# A helical minibinder against ribosome-binding factor A

The surface covered on bacterial ribosome-binding factor A ran from a group of strands, along the helix near the protein's C-terminus, to the tail beyond. It mixed hydrophobic side chains with charged ones. Against it lay an 81-residue minibinder of three helices.

Target: MPKRAEQIAEVIQRKLNDFFIREIEFPRDSLVTITNVRVTPDLKHAILLLSILPITKTGTVLKIITKRLGQARRFLSQQLTARQCPELKLAVDDFALKNRKIEKLLADIKKPESLN

Starting binder: SREEERRIRAAISRVARKFERLKKSQDAESIRIIEEILSDLRALLASISPNNPKRRLIRELIEVFEDLLPFREELVEFANQ

Computed backbone of the complex, before any changes:
Amino acid sequence: MPKRAEQIAEVIQRKLNDFFIREIEFPRDSLVTITNVRVTPDLKHAILLLSILPITKTGTVLKIITKRLGQARRFLSQQLTARQCPELKLAVDDFALKNRKIEKLLADIKKPESLN
Amino acid sequence: SREEERRIRAAISRVARKFERLKKSQDAESIRIIEEILSDLRALLASISPNNPKRRLIRELIEVFEDLLPFREELVEFANQ
């Protein structure tokens, strides 16, 4: 990612995570985080990568965010000094879903056998 | 065996460090790191006894990293538009 797109992605991630916490009511006992943002080099499109827990609420959470996406983009437009605010897309962060499983597997493999 | 246990611990430590780098990586670097991790894990699996009780966990770890590649390739394509 070009340096300008990377800088904008960092701003989008911070500002929209804050917007989610303050302005969107998610299902009880759910945790929703933007874990990464990717912006095209022409700065016209951004994908928000989402961690959604529990995974069974993924569909519901995506619907909620999608309904508020225009509001989120307007908020973001006010936060950017750039002339252009990218169109926003949503995707589930596959790496975030698997991160805990990877860490558990690494820990389990490293465990010494008690009777070695 | 004790030699196998030492070999497993060393390989898993290398993979854990690469995994921390993967968390901070983007685009082609992410793909490269995943491929390095897979190479390390496959070599480890080939170097230990078929009866080693940790083989199943190592295979599970390989499968998880294999499942990450298609998603990461999509992100690289998006980022290069």
């Amino acid at each position: 990612m070009p340096k300008r797109a990377e800088q904008i992605a960092e701003v989008i991630q911070r500002k929209l995570n804050d917007f989610f916490i303050r302005e969107i009511e998610f299902p009880r006992d759910s945790l929703v985080t933007i874990t990464n943002v990717r912006v095209t080099p022409d700065l016209k499109h951004a994908i928000l990568l989402l961690s959604i827990l529990p995974i069974t609420k993924t569909g519901t959470v995506l619907k909620i965010i999608t309904k508020r996406l225009g509001q989120a983009r307007r908020f973001l437009s006010q936060q950017l000094t750039a002339r252009q605010c990218p169109e926003l897309k949503l995707a589930v962060d596959d790496f975030a879903l698997k991160n805990r499983k990877i860490e558990k597997l690494l820990a389990d493999i490293k465990k010494p056998e008690s009777l070695n | 065996s004790r030699e196998e246990e030492r070999r497993i611990r060393a390989a898993i430590s290398r993979v854990a460090r690469k995994f921390e780098r993967l968390k901070k990586s983007q685009d082609a670097e992410s793909i490269r790191i995943i491929e390095e991790i897979l190479s390390d894990l496959r070599a480890l699996l080939a170097s230990i006894s078929p009866n080693n009780p940790k083989r199943r966990l190592i295979r599970e770890l390989i499968e998880v990293f294999e499942d990450l590649l298609p998603f990461r390739e999509e992100l690289v394509e998006f980022a290069n538009q």

All structures and binding effects described here were inferred by computation, not observed.

Binder helices 1 and 3 flanked the target helix. The loop after helix 1 reached target R38, and the end of helix 3 lay over the strands. Each design was made from the current lead and compared with it. Replacements always refer to the binder.

## The strands and the target helix

The first design carried S39G+D67E+A79M. Binder S39, in helix 2, had no steady contact. In helix 3, D67 grazed target D94 and K98, and A79 grazed target R38 and P41. Computed binding went up, making this the current lead. E67 now rested against target K98 and M79 against target R38 and V39, while binder Q81 gained a contact with target H45. The longer side chains probably reached surface that the short ones missed, though their contributions could not be separated.

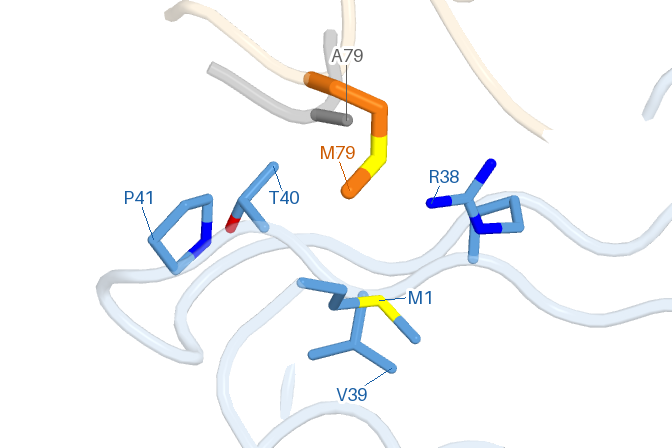
A79M beside target R38, V39, T40 and P41, with the old side chain gray, the new one orange and target residues blue. In every panel, a dashed line is a polar contact in that particular model; the text counts only contacts that most of the models share.

I8K+I58E replaced isoleucines in helices 1 and 3, the first brushing target I109 and the second packed against it. Computed binding fell. Both new side chains lay against I109, so contact itself survived, but charged groups were probably poor neighbours for that hydrophobic residue.

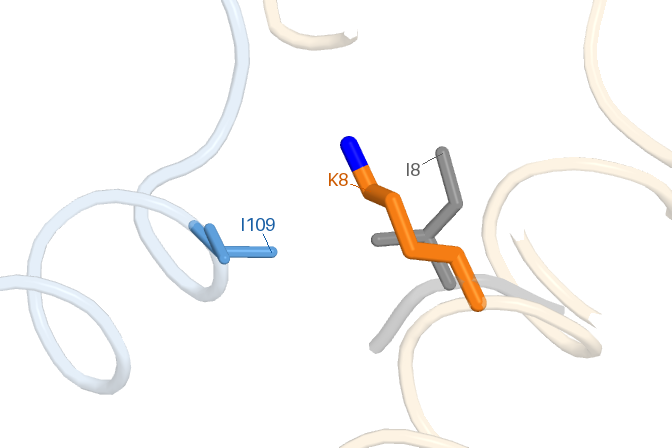
I8K next to target I109.

L57T+F78L changed both ends of helix 3. Binder L57 had touched target D108 and I109, while F78 spanned target T40, H45, A46, I47 and K89. The pair lowered computed binding. T57 met target L105 and I109, but L78 kept only target I47, suggesting that leucine could not cover the strands as the flat ring had.

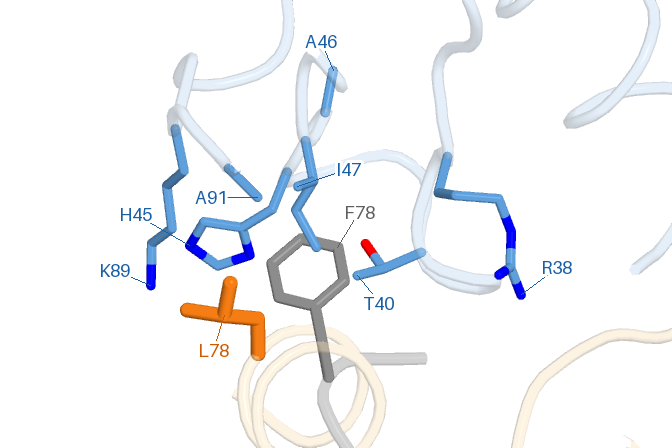
F78L over target T40, H45, A46, I47 and K89.

D27W+V64F+F78G altered the loop aspartate that formed a salt bridge with target R38, the helix 3 valine nestled among target K98, K101 and I102, and the ring on the strands. Computed binding dropped sharply, and the binder could not be placed with confidence. Lost charge, crowding and lost packing were all plausible causes.

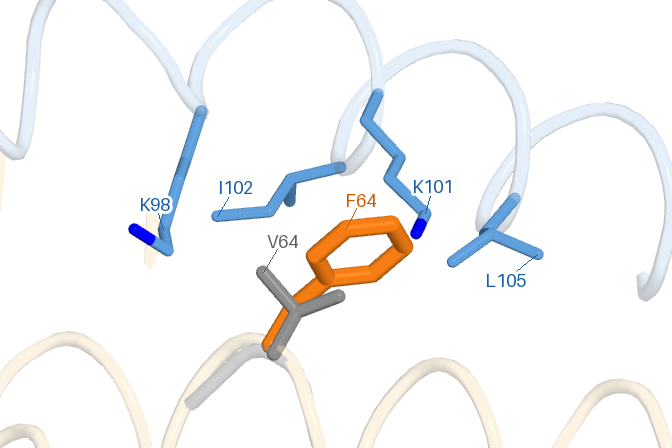
V64F, laid onto the earlier pose, among target K98, K101, I102 and L105.

## Charged contacts and the middle of the interface

In E20Q+D27H, two acids were exchanged: binder E20, in helix 1 near the like-charged target E103, and D27, the partner of target R38. Computed binding went down. Q20 only grazed E103, while H27 lay against R38 and hydrogen-bonded to it. Any relief from repulsion apparently failed to make up for the missing salt bridge.

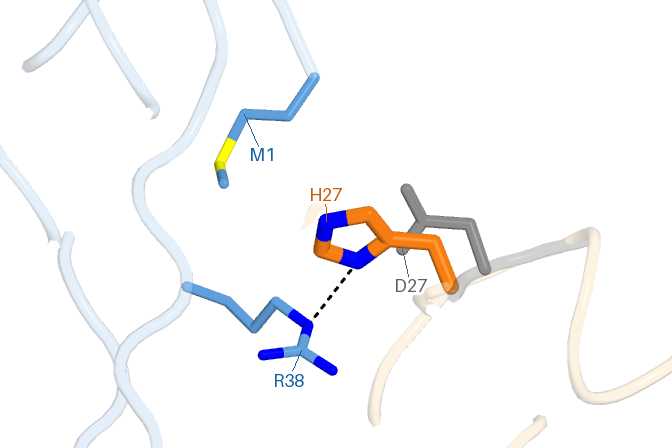
D27H beside target M1 and R38.

V64N+E67Q+L68R changed the middle of helix 3. Binder V64 had contacted target K98, K101 and I102; E67 had met K98; and L68 had lain against target D94, F95 and K98. The result was lower computed binding. R68 kept F95 and hydrogen-bonded to target N99, but all three positions lost K98, and binder helix 1 lost its packing on F95. Polar groups probably suited this stretch less than the valine and leucine had.

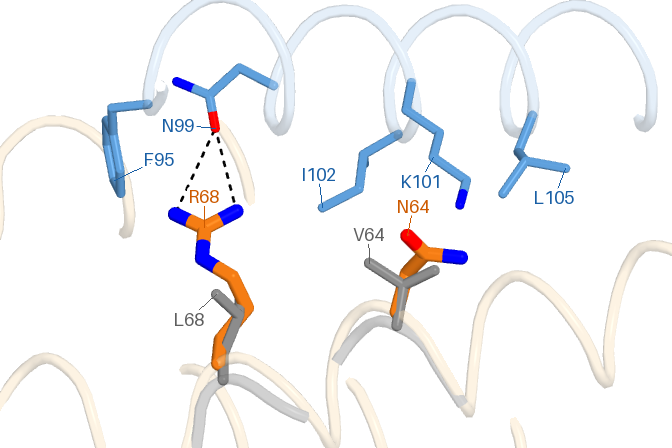
V64N and L68R near target F95, N99, K101 and I102, with the old binder laid onto the new pose.

F19I+L57Y came next. Binder F19, in helix 1, had covered target F95, N99, I102 and E103, and L57 had touched target D108 and I109. Computed binding held about level, and the current lead was retained. I19 made only glancing contacts, whereas Y57 added target L105. Either a loss and a gain cancelled, or both positions were tolerant.

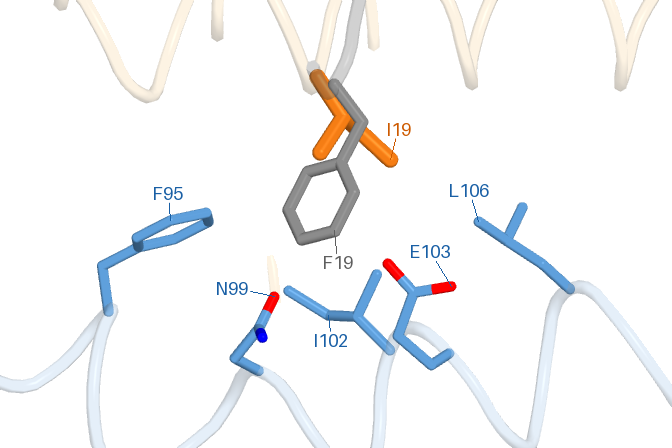
F19I facing target F95, N99, I102, E103 and L106.

Q26K+D27I replaced neighbouring loop residues, a glutamine resting on target R38 and the aspartate paired with it. Computed binding declined. K26 formed a salt bridge with target E6, and I27 lay against R38 without offering it a counter-charge. The new ion pair did not seem to compensate for the old one.

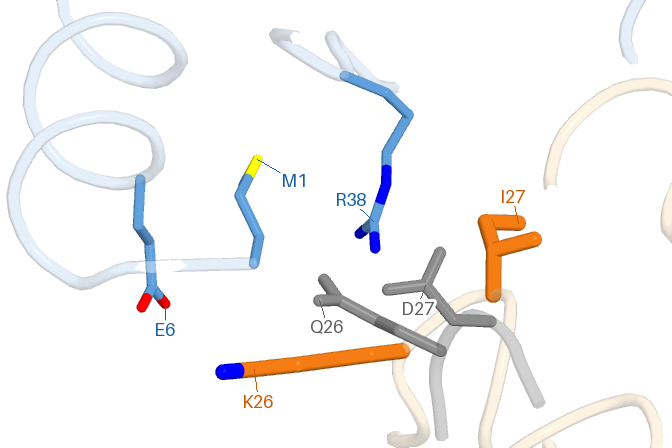
Q26K and D27I near target M1, E6 and R38.

## The tail and the edges of the interface

E5Q+R9I lay early in helix 1, where binder E5 sat near the like-charged target E113 and R9 lightly touched target K110. There was no appreciable change in computed binding, and neither replacement was kept. Both new residues merely skimmed the tail, suggesting that these charges mattered little.

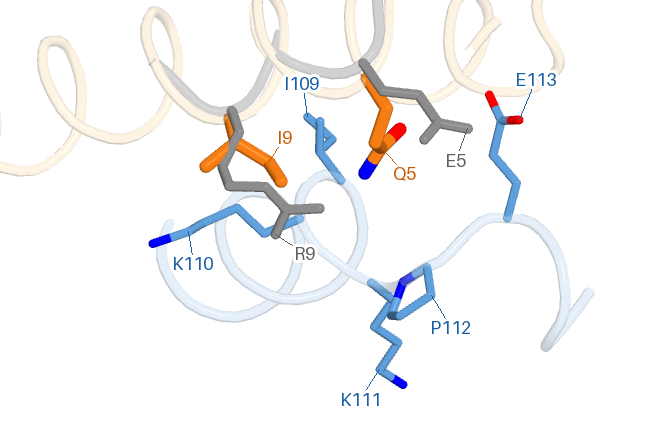
E5Q and R9I along target I109, K110, K111, P112 and E113.

Q26K+P70V paired the replacement of the loop glutamine on target R38 with that of a helix 3 proline lacking steady contacts. Computed binding rose, and this became the current lead. Neither new residue held a steady contact, and binder helix 1 lost its packing on target F95, so the contacts did not explain the gain. Removing a proline may have steadied helix 3. The result also made D27I the likelier cause of the earlier decline with Q26K.

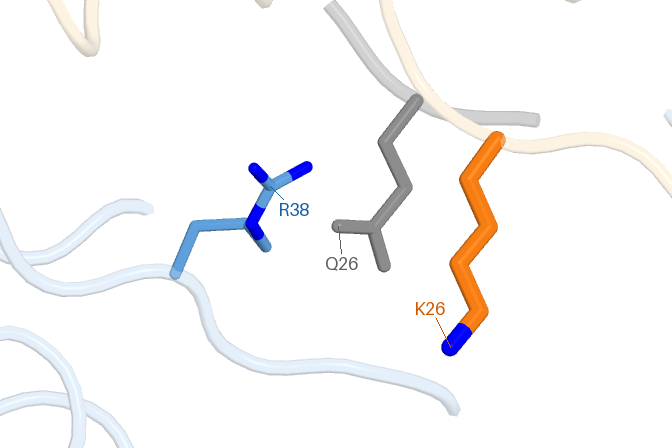
Q26K near target R38.

In the current lead, binder R9 hydrogen-bonded to the backbone of target K110, and S47, in helix 2, had no steady contact. R9Q+S47A left computed binding about the same and was not carried forward. Q9 touched K110 and bonded to the backbone of target I109, while A47 stayed clear of the target. Position 9 again appeared permissive.

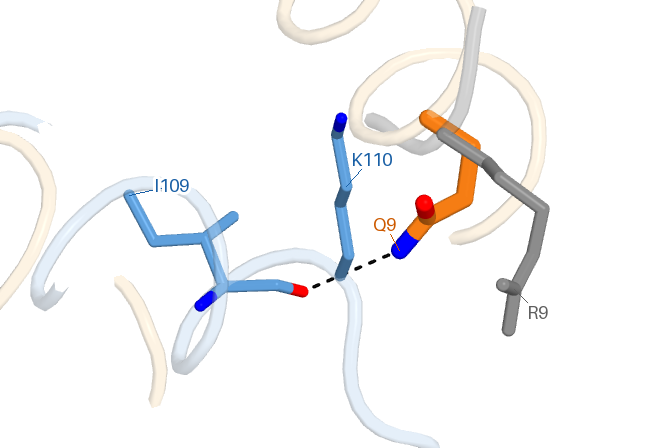
R9Q beside target I109 and K110.

## Around R38, F95 and the strands

D27G+F78Y removed the side chain paired with target R38 and added a hydroxyl to the ring on the strands. Computed binding went down steeply. Neither new residue kept a steady contact, and binder V64 and E67 lost target K98. The pose seemed to have shifted, whether through the lost charge, the added polar group or both.

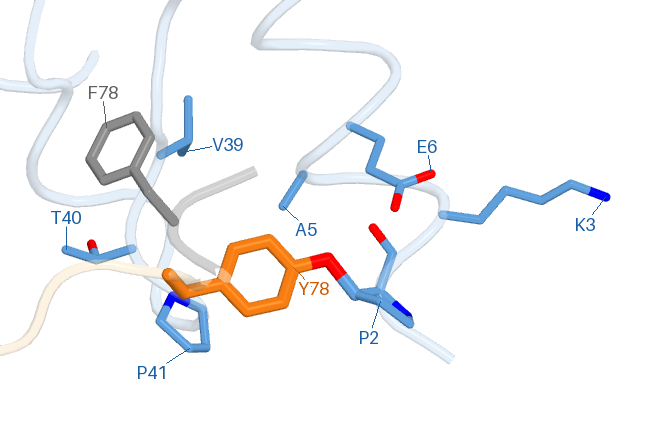
F78Y with target P2, K3, A5, E6, V39, T40 and P41, the old binder laid onto the new pose.

S30A+R72F changed a helix 2 serine without steady contacts and a helix 3 arginine that grazed target F95. Up went computed binding, and the design took over as the current lead. A30 remained off the interface, while F72 packed against F95. Contact between the two rings was the likelier explanation, although alanine might also have stabilized helix 2.

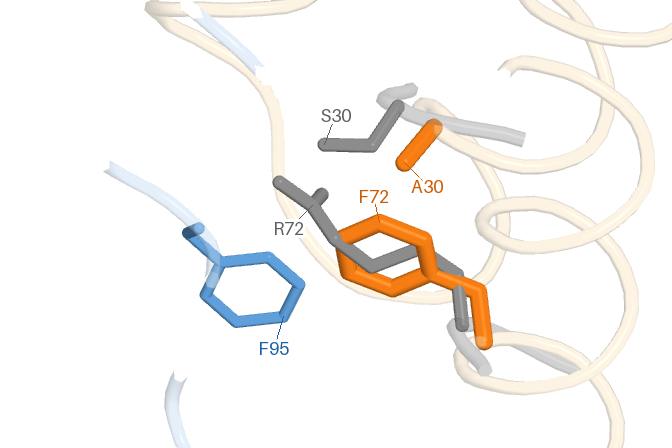
R72F beside target F95, in the design that also carried S30A.

S13N+F78M replaced a helix 1 serine brushing target K110 and the phenylalanine across the strands. This combination sent computed binding down. N13 hydrogen-bonded to K110, but M78 retained only target I47 and K89. Like leucine, methionine seemed to cover too little of this patch.

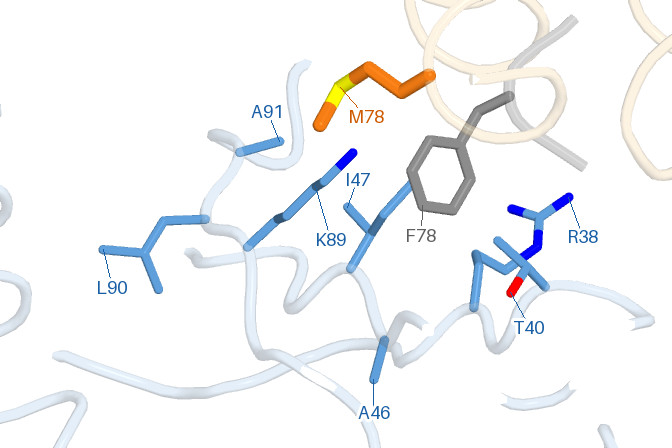
F78M over target T40, A46, I47 and K89.

L61M+F71I+F78D ran along helix 3. Binder L61 had contacted target I102, L105 and L106; F71 had met target L49 and F95; and F78 had covered the strands. A large fall in computed binding followed. M61 lost I102, I71 traded L49 for target K98, and D78 only grazed target I47 and K89. An acid was probably ill suited beside I47, but the other lost packing could also have contributed.

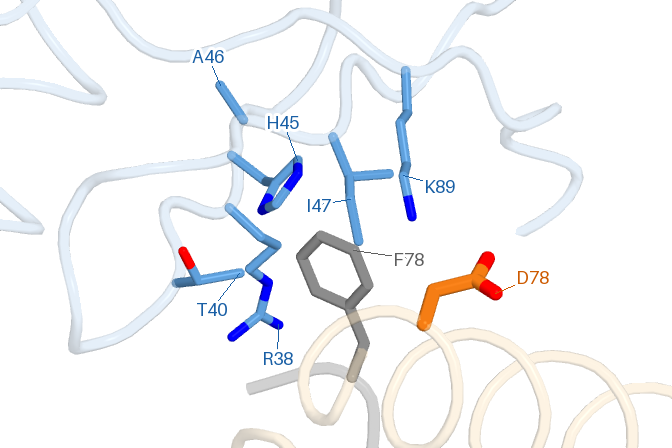
F78D facing target T40, H45, A46, I47 and K89.

## Along the target helix and at the binder loop

K23R+F65A changed the helix 1 lysine that formed a salt bridge with target E103 and a helix 3 ring touching target I102. Computed binding was essentially unmoved, so the current lead stood. R23 preserved the bridge, touched target F95 and hydrogen-bonded to target N99, while A65 had no steady contact. The gains may have offset the lost ring.

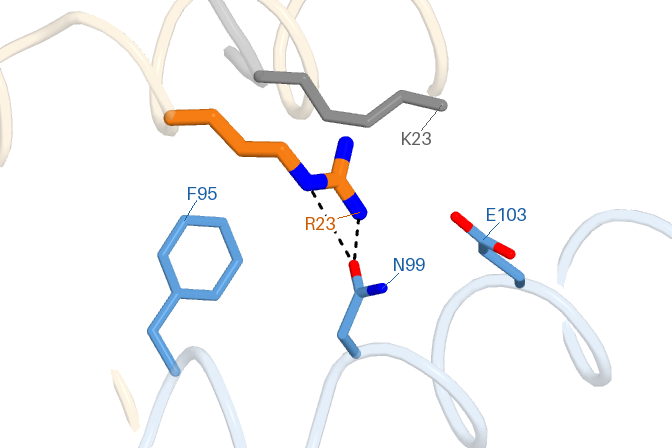
K23R among target F95, N99 and E103.

S13Y+D27Y placed tyrosines where binder S13 had grazed target K110 and D27 had paired with target R38. Computed binding sank far below that of the current lead. Y13 lay against K110, and Y27 touched R38 and hydrogen-bonded to it, while binder I58 lost target I109. A neutral partner again seemed inadequate for R38, though the bulk of Y13 may also have displaced the binder.

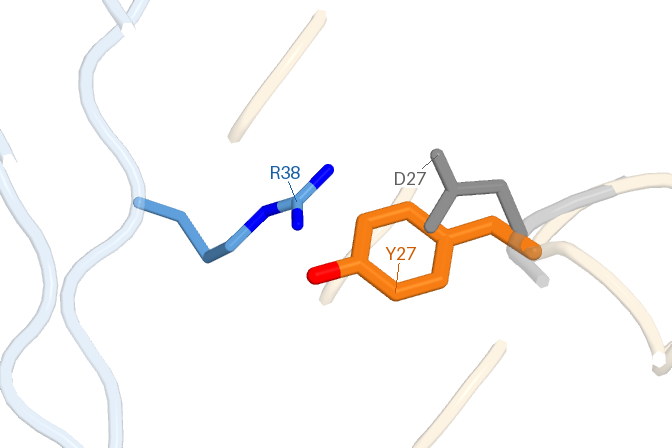
D27Y beside target R38.

## The resulting complex

The best design carried Q26K+S30A+S39G+D67E+P70V+R72F+A79M. Its computed binding was far above that of the starting binder, and its interface was predicted with confidence.

Final binder: SREEERRIRAAISRVARKFERLKKSKDAEAIRIIEEILGDLRALLASISPNNPKRRLIRELIEVFEELLVFFEELVEFMNQ

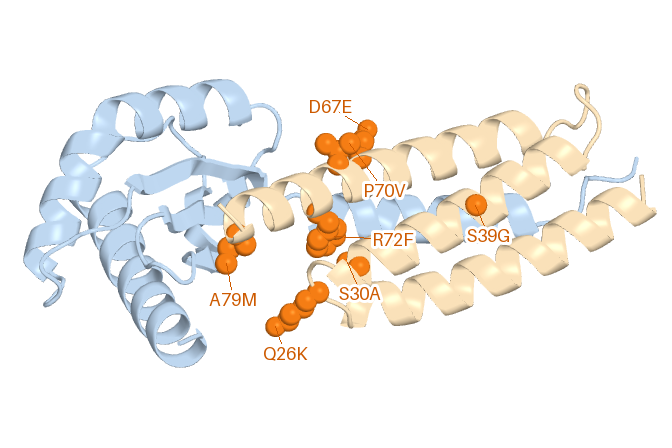
The whole final complex, with the target pale blue, the binder pale orange and side chains that differ from the start as orange spheres.

## What the target wanted

The predictions favored phenylalanine at binder position 78, across the target strands, and aspartate at 27, opposite target R38. Every design that replaced either lost computed binding, although neither was ever replaced alone.

Along the target helix, they favored hydrophobic side chains: binder I12, I58 and L61 against target L106 and I109, V64 against target I102, and L68, F71 and F72 around target F95. Binder E67 and K23 supplied salt bridges to target K98 and E103, and M79 extended the packing over target R38 to T40. Valine in place of binder P70 accompanied a gain without a steady contact of its own, while binder positions 5, 9, 19 and 65 appeared more forgiving.

The predictions argued against charges beside target I109, polar replacements at binder 64 and 68, neutral residues at 27, and smaller or more polar ones at 78. New hydrogen bonds did not rescue computed binding in designs that gave up that packing or the salt bridge to target R38.